# A helical minibinder against a Gimesia carboxypeptidase regulatory-like domain-containing protein

Target sequence: MRKLFLRTNRCLFSGFFLVLPLLAGCGNSDELPTGEVHGVVKYQGKPLPSGSVTFIPDGPGKAASGEIQADGSYTLTTYSQGDGATIGGHKVMIISEKDTSELPAESAAANVDLSLIPEKYGMSPKTSGLTAEVKEGDNEINFDLE

Starting binder sequence: MPIYEEYYMEKFKELLDKFRKKEGADNPEYQAHMKLYQKLENGEMDKETFKQMMRIIRRLRKRTQ

Here is the predicted structure of the unmutated complex.
């Protein structure tokens, strides 16, 4: 008769399931779920040494972008450094030019042709012809440009 | 203004603010880039000025990391 306390062990499991709803609300209603994105950009089989990659969501959400490193690698940021892109389909733009960031600021002159790839990839989402799908978790997305 | 141009205008302003905090508002490079930002804010962006903005964005990302 004094061991009625042992029957309360059956109620332990119910408390854990009530916590799950809080995980869906990360405290920021303006941000959409993202998947981390990294990859390599190549042109005609060779890594691009500089430029920018932009992912523009097909649906709602904010565009993601990142810098192409010297080895052709990139990562994306939307809201917080390295968080990737919103989950779903994206149109992709790639701009690749010679890196002049170590030169005087006047080297950014608009009339200097520094292009490493056809301009169509970076003029608009429509002219690029590039797309990507972003899933939950980590995404490796590579581009082989012609 | 297309959505991707608006996105990069916002990114440009964010990087200018970071650069100002790091290097100071009297830095000549900051003042030059801020002049371009204000011009783009007041006018229609074309292909050449979009390229110029993107070059400066890339430069500022490296200097404000």
């Amino acid at each position: 008769m004094r061991k009625l306390f042992l029957r309360t062990n059956r109620c332990l499991f119910s408390g854990f399931f009530l916590v799950l709803p809080l995980l869906a609300g990360c405290g920021n209603s303006d941000e959409l779920p993202t998947g981390e994105v990294h990859g390599v950009v190549k042109y005609q089989g060779k890594p691009l040494p500089s430029g920018s990659v932009t992912f523009i969501p097909d649906g709602p959400g904010k565009a993601a972008s990142g810098e192409i490193q010297a080895d052709g690698s990139y990562t994306l940021t939307t809201y917080s450094q390295g968080d990737g892109a919103t989950i779903g389909g994206h149109k992709v733009m790639i701009i690749s030019e010679k890196d002049t960031s170590e030169l005087p600021a006047e080297s950014a002159a608009a009339n200097v042709d520094l292009s490493l790839i056809p301009e169509k990839y970076g003029m608009s989402p429509k002219t690029s012809g590039l797309t990507a799908e972003v899933k939950e978790g980590d995404n490796e997305i590579n581009f082989d440009l012609e | 203004m297309p959505i991707y141009e608006e996105y990069y205008m916002e990114k440009f302003k964010e990087l200018l603010d970071k650069f100002r905090k790091k290097e100071g508002a009297d830095n000549p490079e900051y003042q030059a880039h801020m002049k371009l930002y204000q011009k783009l804010e007041n006018g229609e962006m074309d292909k050449e000025t979009f390229k110029q903005m993107m070059r400066i964005i890339r430069r500022l990302r490296k200097r404000t990391q």

The target was a carboxypeptidase regulatory-like domain-containing protein from Gimesia. The site comprised strands bearing Thr54, Ile56, Ser65, Glu67, Met93 and Ile95, together with loops and short helices between Ser96 and Pro125. The binder had 65 residues and three helices.

All structures and changes in binding described here were computed, not measured. Each mutant was made from the best design so far and compared with it.

## Helices 1 and 3 at the strands and loops

The first mutant had leucine in place of Arg58, in helix 3. The starting design could not be placed reliably on the target, so the arginine had no assignable partners. Predicted binding was reduced, and Arg58 stayed. The mutant's placement was uncertain too, leaving no contacts to explain the result.

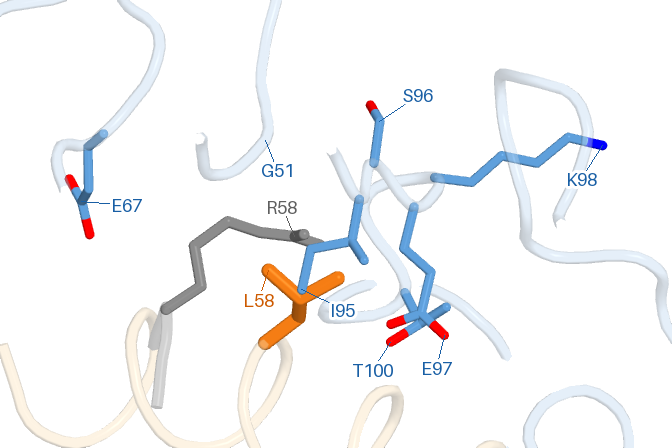
Leucine (orange) in place of Arg58 (gray), with target residues including Gly51, Ile95 and Glu97 in blue. In every panel, a dashed line is a polar contact in that particular model; only those that persist from model to model count as bonds in the text.

In helix 1, histidine was put in place of Tyr7, whose partners were likewise undefined. The modelled interface improved greatly, and His7 was carried forward. The binder now took up a definite position, with His7 lying against the target's Ala63 and Ser65 and hydrogen bonding to the serine. The longer tyrosine may have been too large to sit so close to this strand.

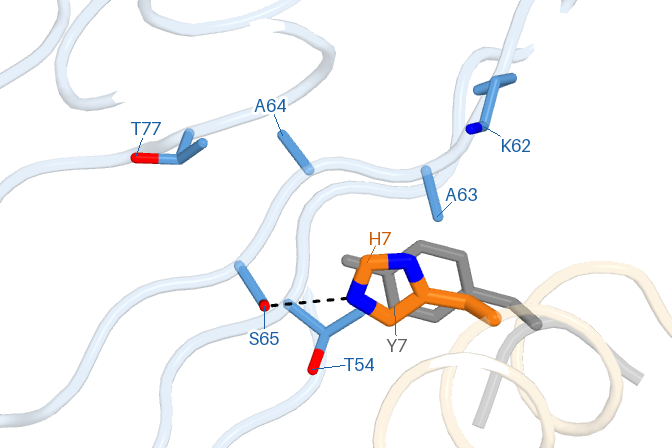
Histidine in place of Tyr7, with target residues Thr54, Ala63 and Ser65.

Leucine in place of Arg58 was then tested alongside His7. Here the arginine rested on the target's Asp99 and hydrogen bonded to Ser50 and the backbone of Glu97 and Lys98. Predicted binding was reduced, and the mutation was set aside. Leucine touched only target Gly51, and the binder's Lys62 lost a salt bridge to target Asp99. New packing elsewhere apparently did not make up for the lost polar interactions.

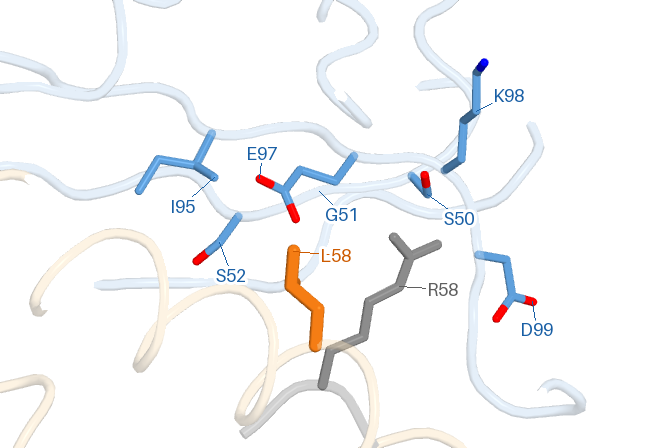
Leucine in place of Arg58, with target residues Ser50, Gly51, Glu97, Lys98 and Asp99.

Near the end of helix 3, lysine was introduced in place of Arg63, which had hydrogen bonded to the backbone of target Ser101. Predicted binding improved, and Lys63 joined His7. The lysine only grazed Ser101, while the binder's Ile3 gained contact with target Pro57. A small adjustment of the whole binder is possible, but the local contacts did not explain the gain.

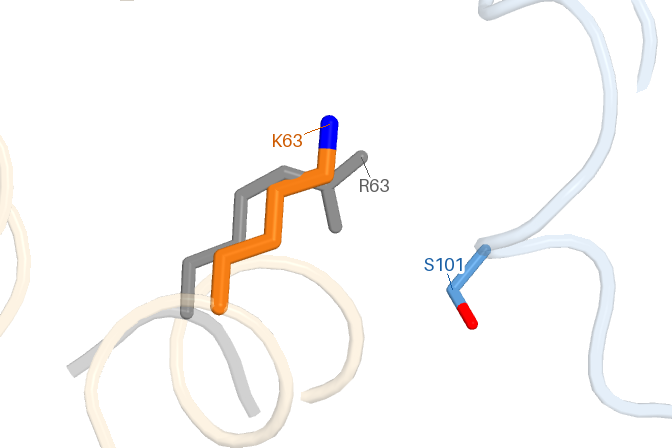
Lysine in place of Arg63, with target residue Ser101.

## Around the target's Ile56 and Met123

The next mutant carried tyrosine in place of Ile3, a helix 1 residue that lay against the target's Ile56 and Pro57. The modelled interface deteriorated sharply, so isoleucine was retained. Tyrosine reached instead to the target's Lys62 and Ala63, hydrogen bonding to their backbone and that of Gly61. The large ring probably could not occupy the isoleucine's place, and hydrogen bonds to a loop, made in competition with water, may have offered little in return.

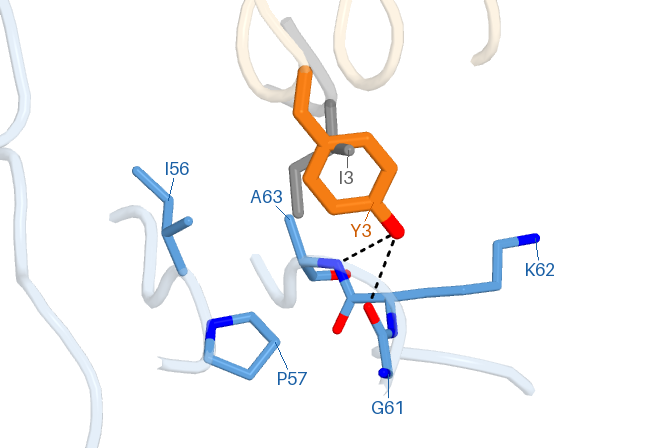
Tyrosine in place of Ile3, with target residues Ile56, Pro57, Gly61, Lys62 and Ala63.

One position along, asparagine was put in place of Tyr4, which packed against the target's Ile56, Met93 and Pro125. Predicted binding was greatly reduced, and Tyr4 stayed. With asparagine, the binder no longer had a well-defined position. This suggested that the aromatic ring anchored helix 1 on a hydrophobic patch that a short, polar amide could not cover.

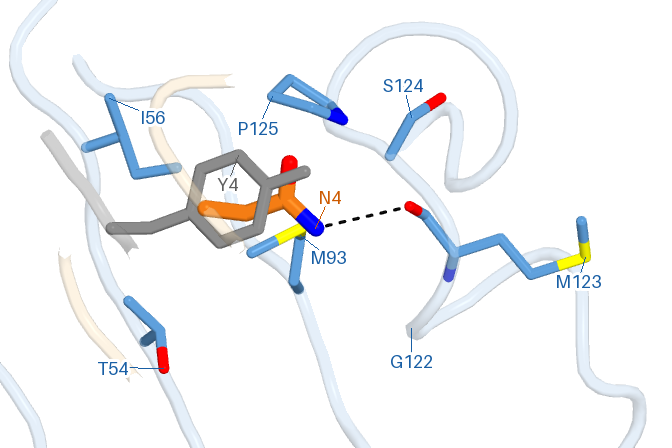
Asparagine in place of Tyr4, with target residues Ile56, Met93 and Pro125.

Another mutant had methionine in place of Lys47, where helix 3 touched the target's Met123. The result was a large deterioration in the modelled interface, and lysine was kept. Methionine still touched Met123, but the binder's Ile3 lost target Pro57 and its Arg58 lost the bond to the backbone of target Glu97. Since other contacts were gained, these changes did not readily account for so large an effect.

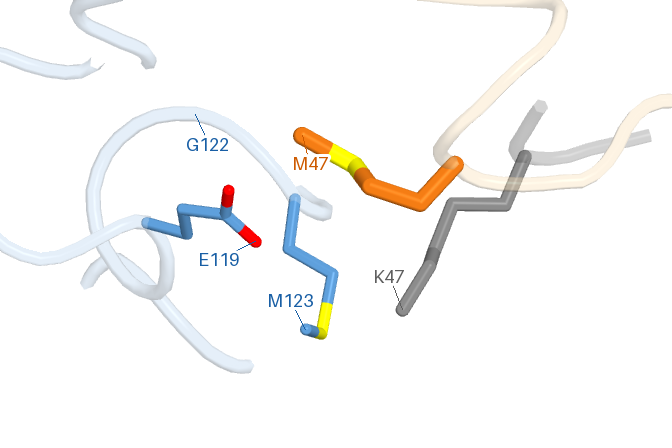
Methionine in place of Lys47, with target residues Glu119, Gly122 and Met123.

## Helix 3 at the target's Glu67 and Ile95

Glutamine was tested in place of Arg61, which lay against the target's Glu67 and formed a salt bridge with it. Predicted binding was reduced, and the arginine remained. Glutamine made a neutral hydrogen bond to Glu67, while the binder's Arg58 and Arg59 lost bonds to the target backbone at Glu97 and Ser101. The cost in this design may have come from those neighbouring losses as much as from the missing charge.

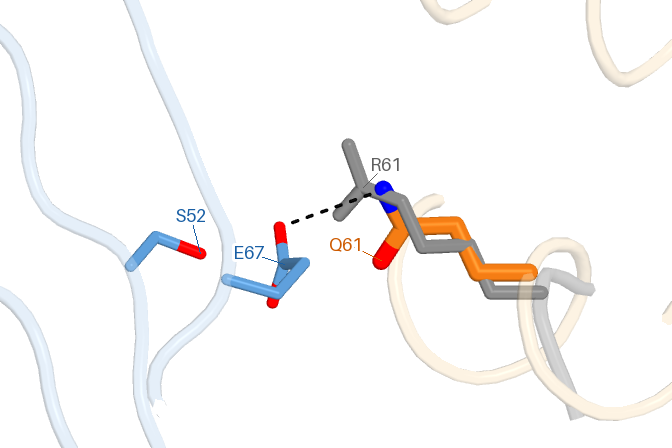
Glutamine in place of Arg61, with target residues Ser52 and Glu67.

In the middle of helix 3, glutamine was put in place of Met54, which rested on the target's Ile95. The modelled interface improved, and Gln54 was added to His7 and Lys63. Glutamine kept the Ile95 contact. The binder's Tyr8 and Phe50 now reached target Met93, and its Tyr4 reached target Ser124, although its Arg58 and Arg59 lost bonds to the target backbone. The benefit probably came from a closer fit around Met93.

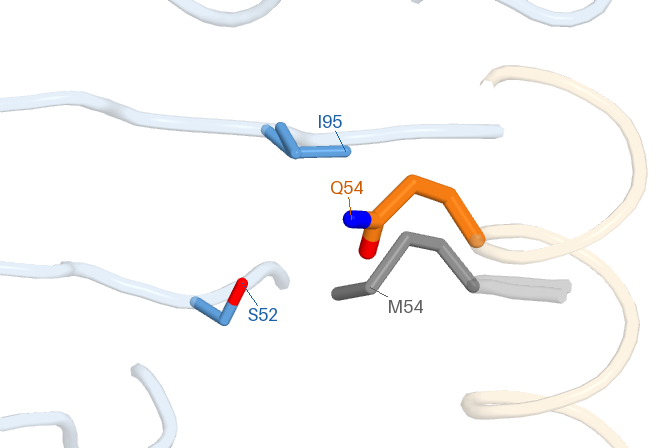
Glutamine in place of Met54, with target residues Ser52 and Ile95.

This design next received leucine in place of Arg58, which by now only brushed the target's Ser50 and Gly51. Predicted binding improved, and Leu58 was carried forward. Leucine settled against the target's Gly51, Ile95, Ser96 and Glu97. With Lys63 and Gln54 present, the arginine had already lost its hydrogen bonds, so leucine presumably added packing at little cost. The value of a mutation can thus reverse as the surrounding design changes.

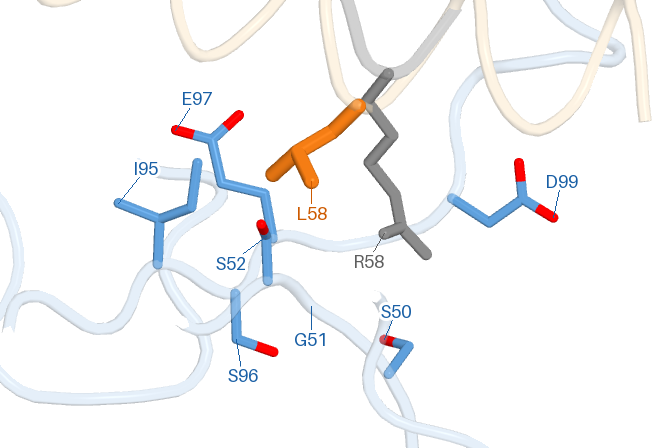
Leucine in place of Arg58, with target residues Gly51, Ile95, Ser96 and Glu97.

## Helix 1 at the target's Thr54, Ile56 and Lys62

Phenylalanine was introduced in place of His7, which now contacted the target's Thr54, Ala63 and Ser65 and hydrogen bonded to Ser65. Predicted binding was essentially unchanged, and His7 stayed. Phenylalanine touched the same residues without the hydrogen bond, which therefore seemed dispensable. Because phenylalanine is tyrosine without its hydroxyl, that group was the likely difficulty with the original Tyr7, although the comparisons were made in different designs.

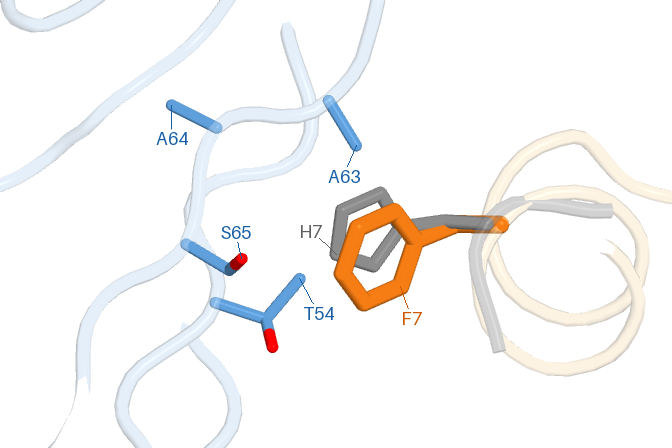
Phenylalanine in place of His7, with target residues Thr54, Ala63 and Ser65.

The following mutant had leucine in place of Tyr8, which hydrogen bonded to the target's Thr54 and leaned on Met93. The modelled interface deteriorated markedly, and tyrosine was retained. Leucine scarcely reached either partner, and the binder's Ile3 and His7 lost contacts as well. The shorter side chain, lacking a hydroxyl, apparently loosened this whole stretch of helix 1.

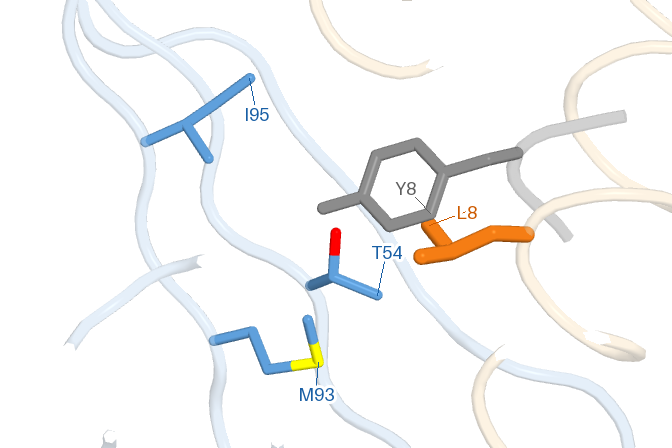
Leucine in place of Tyr8, with target residues Thr54, Met93 and Ile95.

Tryptophan was then put in place of Glu10, the salt bridge partner of the target's Lys62. There was no appreciable change in predicted binding, and Glu10 remained. Tryptophan found no lasting contact with the target. The salt bridge probably contributed little, as is common for charge pairs open to water.

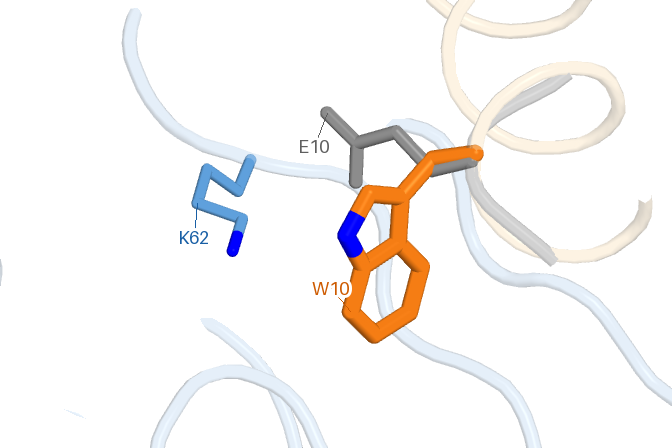
Tryptophan in place of Glu10, with target residue Lys62.

Next came glutamate in place of Ile3, which at this stage touched only the target's Ile56. Predicted binding stayed about the same, and the mutation was not kept. Glutamate also lay against Ile56, presumably through its methylene groups. Taken with the tyrosine mutant, this suggested that position 3 was more sensitive to bulk than to charge.

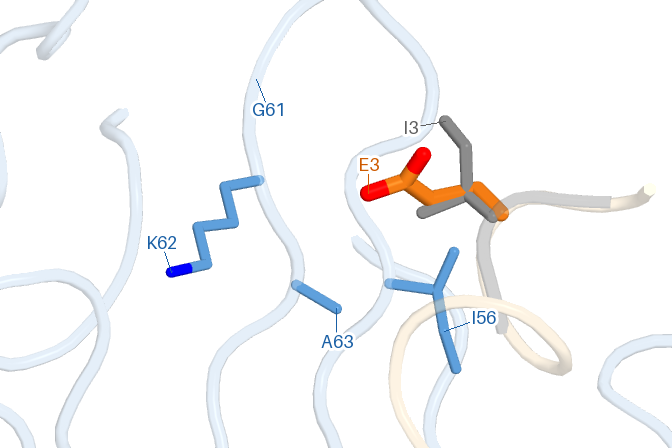
Glutamate in place of Ile3, with target residues Ile56, Gly61, Lys62 and Ala63.

## Helix 3 and the target's glutamates

Lysine was tested in place of Arg61, which now hydrogen bonded to the target's Ser52 as well as packing and pairing with Glu67. The modelled interface was about as good as before, and Arg61 stayed. Lysine reproduced all these interactions, consistent with its similar length and charge.

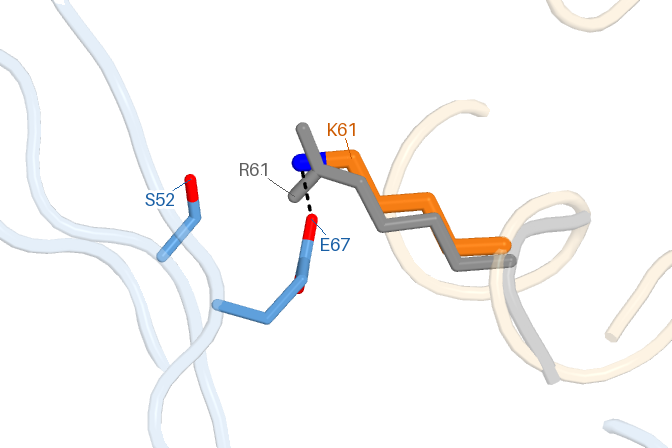
Lysine in place of Arg61, with target residues Ser52 and Glu67.

A turn earlier in the helix, phenylalanine was put in place of Leu58, which sat against the target's Gly51, Ile95, Ser96 and Glu97. Predicted binding was reduced, so leucine was retained. The ring kept Gly51 and Glu97 but missed Ile95 and Ser96, and the binder's Arg61 lost its bond to target Ser52. This surface seemed to suit a compact, branched side chain better than a broad, flat one.

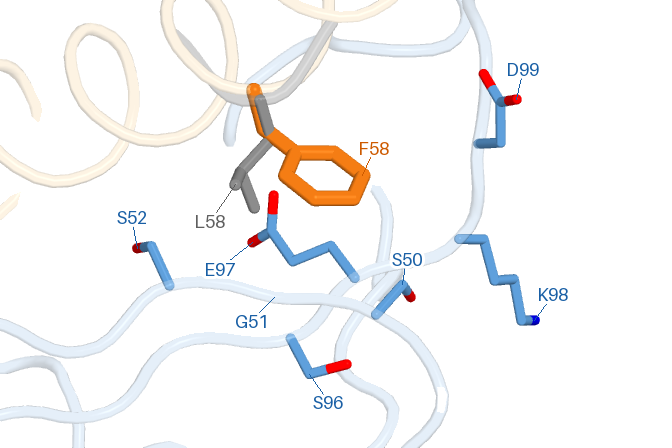
Phenylalanine in place of Leu58, with target residues Gly51, Ser96 and Glu97.

Glutamine in place of Arg61, the partner of the target's Ser52 and Glu67, was now examined with Gln54 and Leu58 present. Predicted binding was practically unchanged, and the best design so far kept its arginine. Glutamine touched Glu67 with neither the salt bridge nor the Ser52 bond, while the binder's Gln52 gained contacts with the target's Ala108 and Ala110. These gains, or the packing of Leu58, may explain why a previously costly mutation was tolerated.

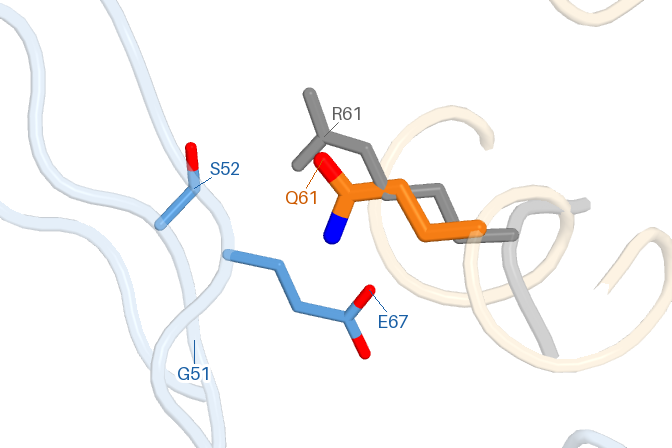
Glutamine in place of Arg61, with target residues Gly51, Ser52 and Glu67.

Another mutant carried tyrosine in place of Arg55. The arginine lay along the target's Glu97 and Leu114, formed a salt bridge with Glu97, and hydrogen bonded to the backbone of Ala110 and Val112. The modelled interface deteriorated, and Arg55 was kept. Tyrosine preserved only the packing against Glu97. A neutral ring probably could not replace a guanidinium group, which can pair with an acid while donating hydrogen bonds to a loop.

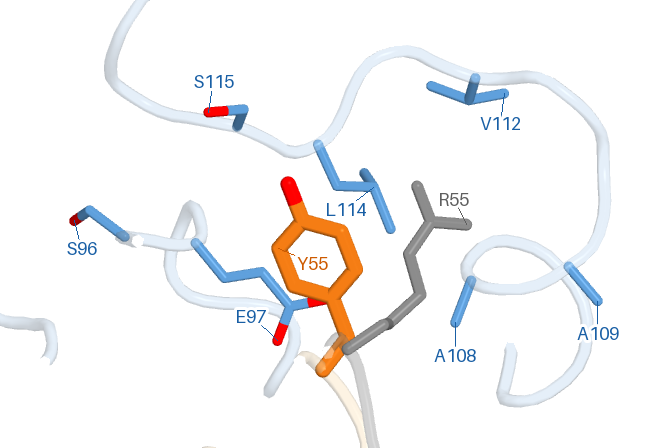
Tyrosine in place of Arg55, with target residues Glu97, Val112 and Leu114.

Tyrosine was also put in place of Lys51, which formed a salt bridge with the target's Glu119. Predicted binding was greatly reduced, and lysine remained. Tyrosine touched the target's Ile95, Glu119, Gly122 and Met123 and hydrogen bonded to Ser115, but the binder shifted, and its Tyr4, His7 and Tyr8 lost packing against the target's Ser124, Thr54 and Met93, respectively. The lost charge pair and the disturbance of helix 1 probably outweighed the new contacts.

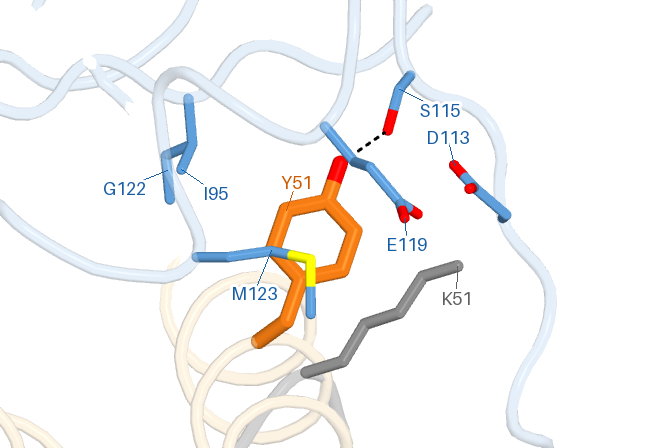
Tyrosine in place of Lys51, with target residues Ile95, Ser115, Glu119 and Met123.

## The whole interface

The best design overall had histidine in place of Tyr7, glutamine in place of Met54, leucine in place of Arg58 and lysine in place of Arg63. Its predicted binding was greatly improved over the start, and its interface was modelled with confidence.

Final binder sequence: MPIYEEHYMEKFKELLDKFRKKEGADNPEYQAHMKLYQKLENGEMDKETFKQMQRIILRLRKKTQ

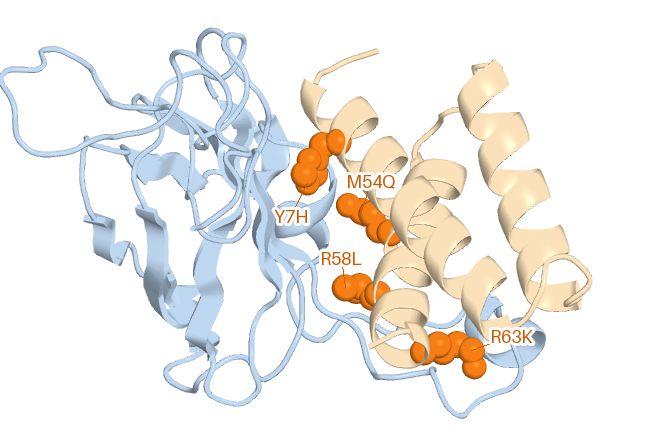
The final complex, with the target in pale blue, the binder in pale orange and the side chains that differ from the start as orange spheres.

On helix 1, the predictions favored aromatic side chains lying on the target's strands. Tyr4 covered the target's Ile56, Met93 and Pro125, and Tyr8 spanned its Thr54 and Met93. Position 7 suited histidine or phenylalanine against target Ala63 and Ser65.

On helix 3, they favored positive charges facing acids, with Lys51 at target Glu119 and Arg55 at target Glu97 and the nearby loop backbone. Glutamine was preferred at position 54, where in the final model it touched target Ile95 and hydrogen bonded to the backbone of target Gly122. Lysine was preferred at 47 and 63, for unclear reasons. Leucine was the best residue tried at 58, but only once Gln54 and Lys63 were present. In that setting, position 61 accepted lysine or glutamine, position 10 tryptophan and position 3 glutamate.

The changes to avoid, according to the predictions, were smaller, nonaromatic residues at binder positions 4 and 8, tyrosine at 3, 7, 51 or 55, phenylalanine at 58 and methionine at 47. Added contacts were of little predicted value when they came at the expense of the aromatic anchors on helix 1.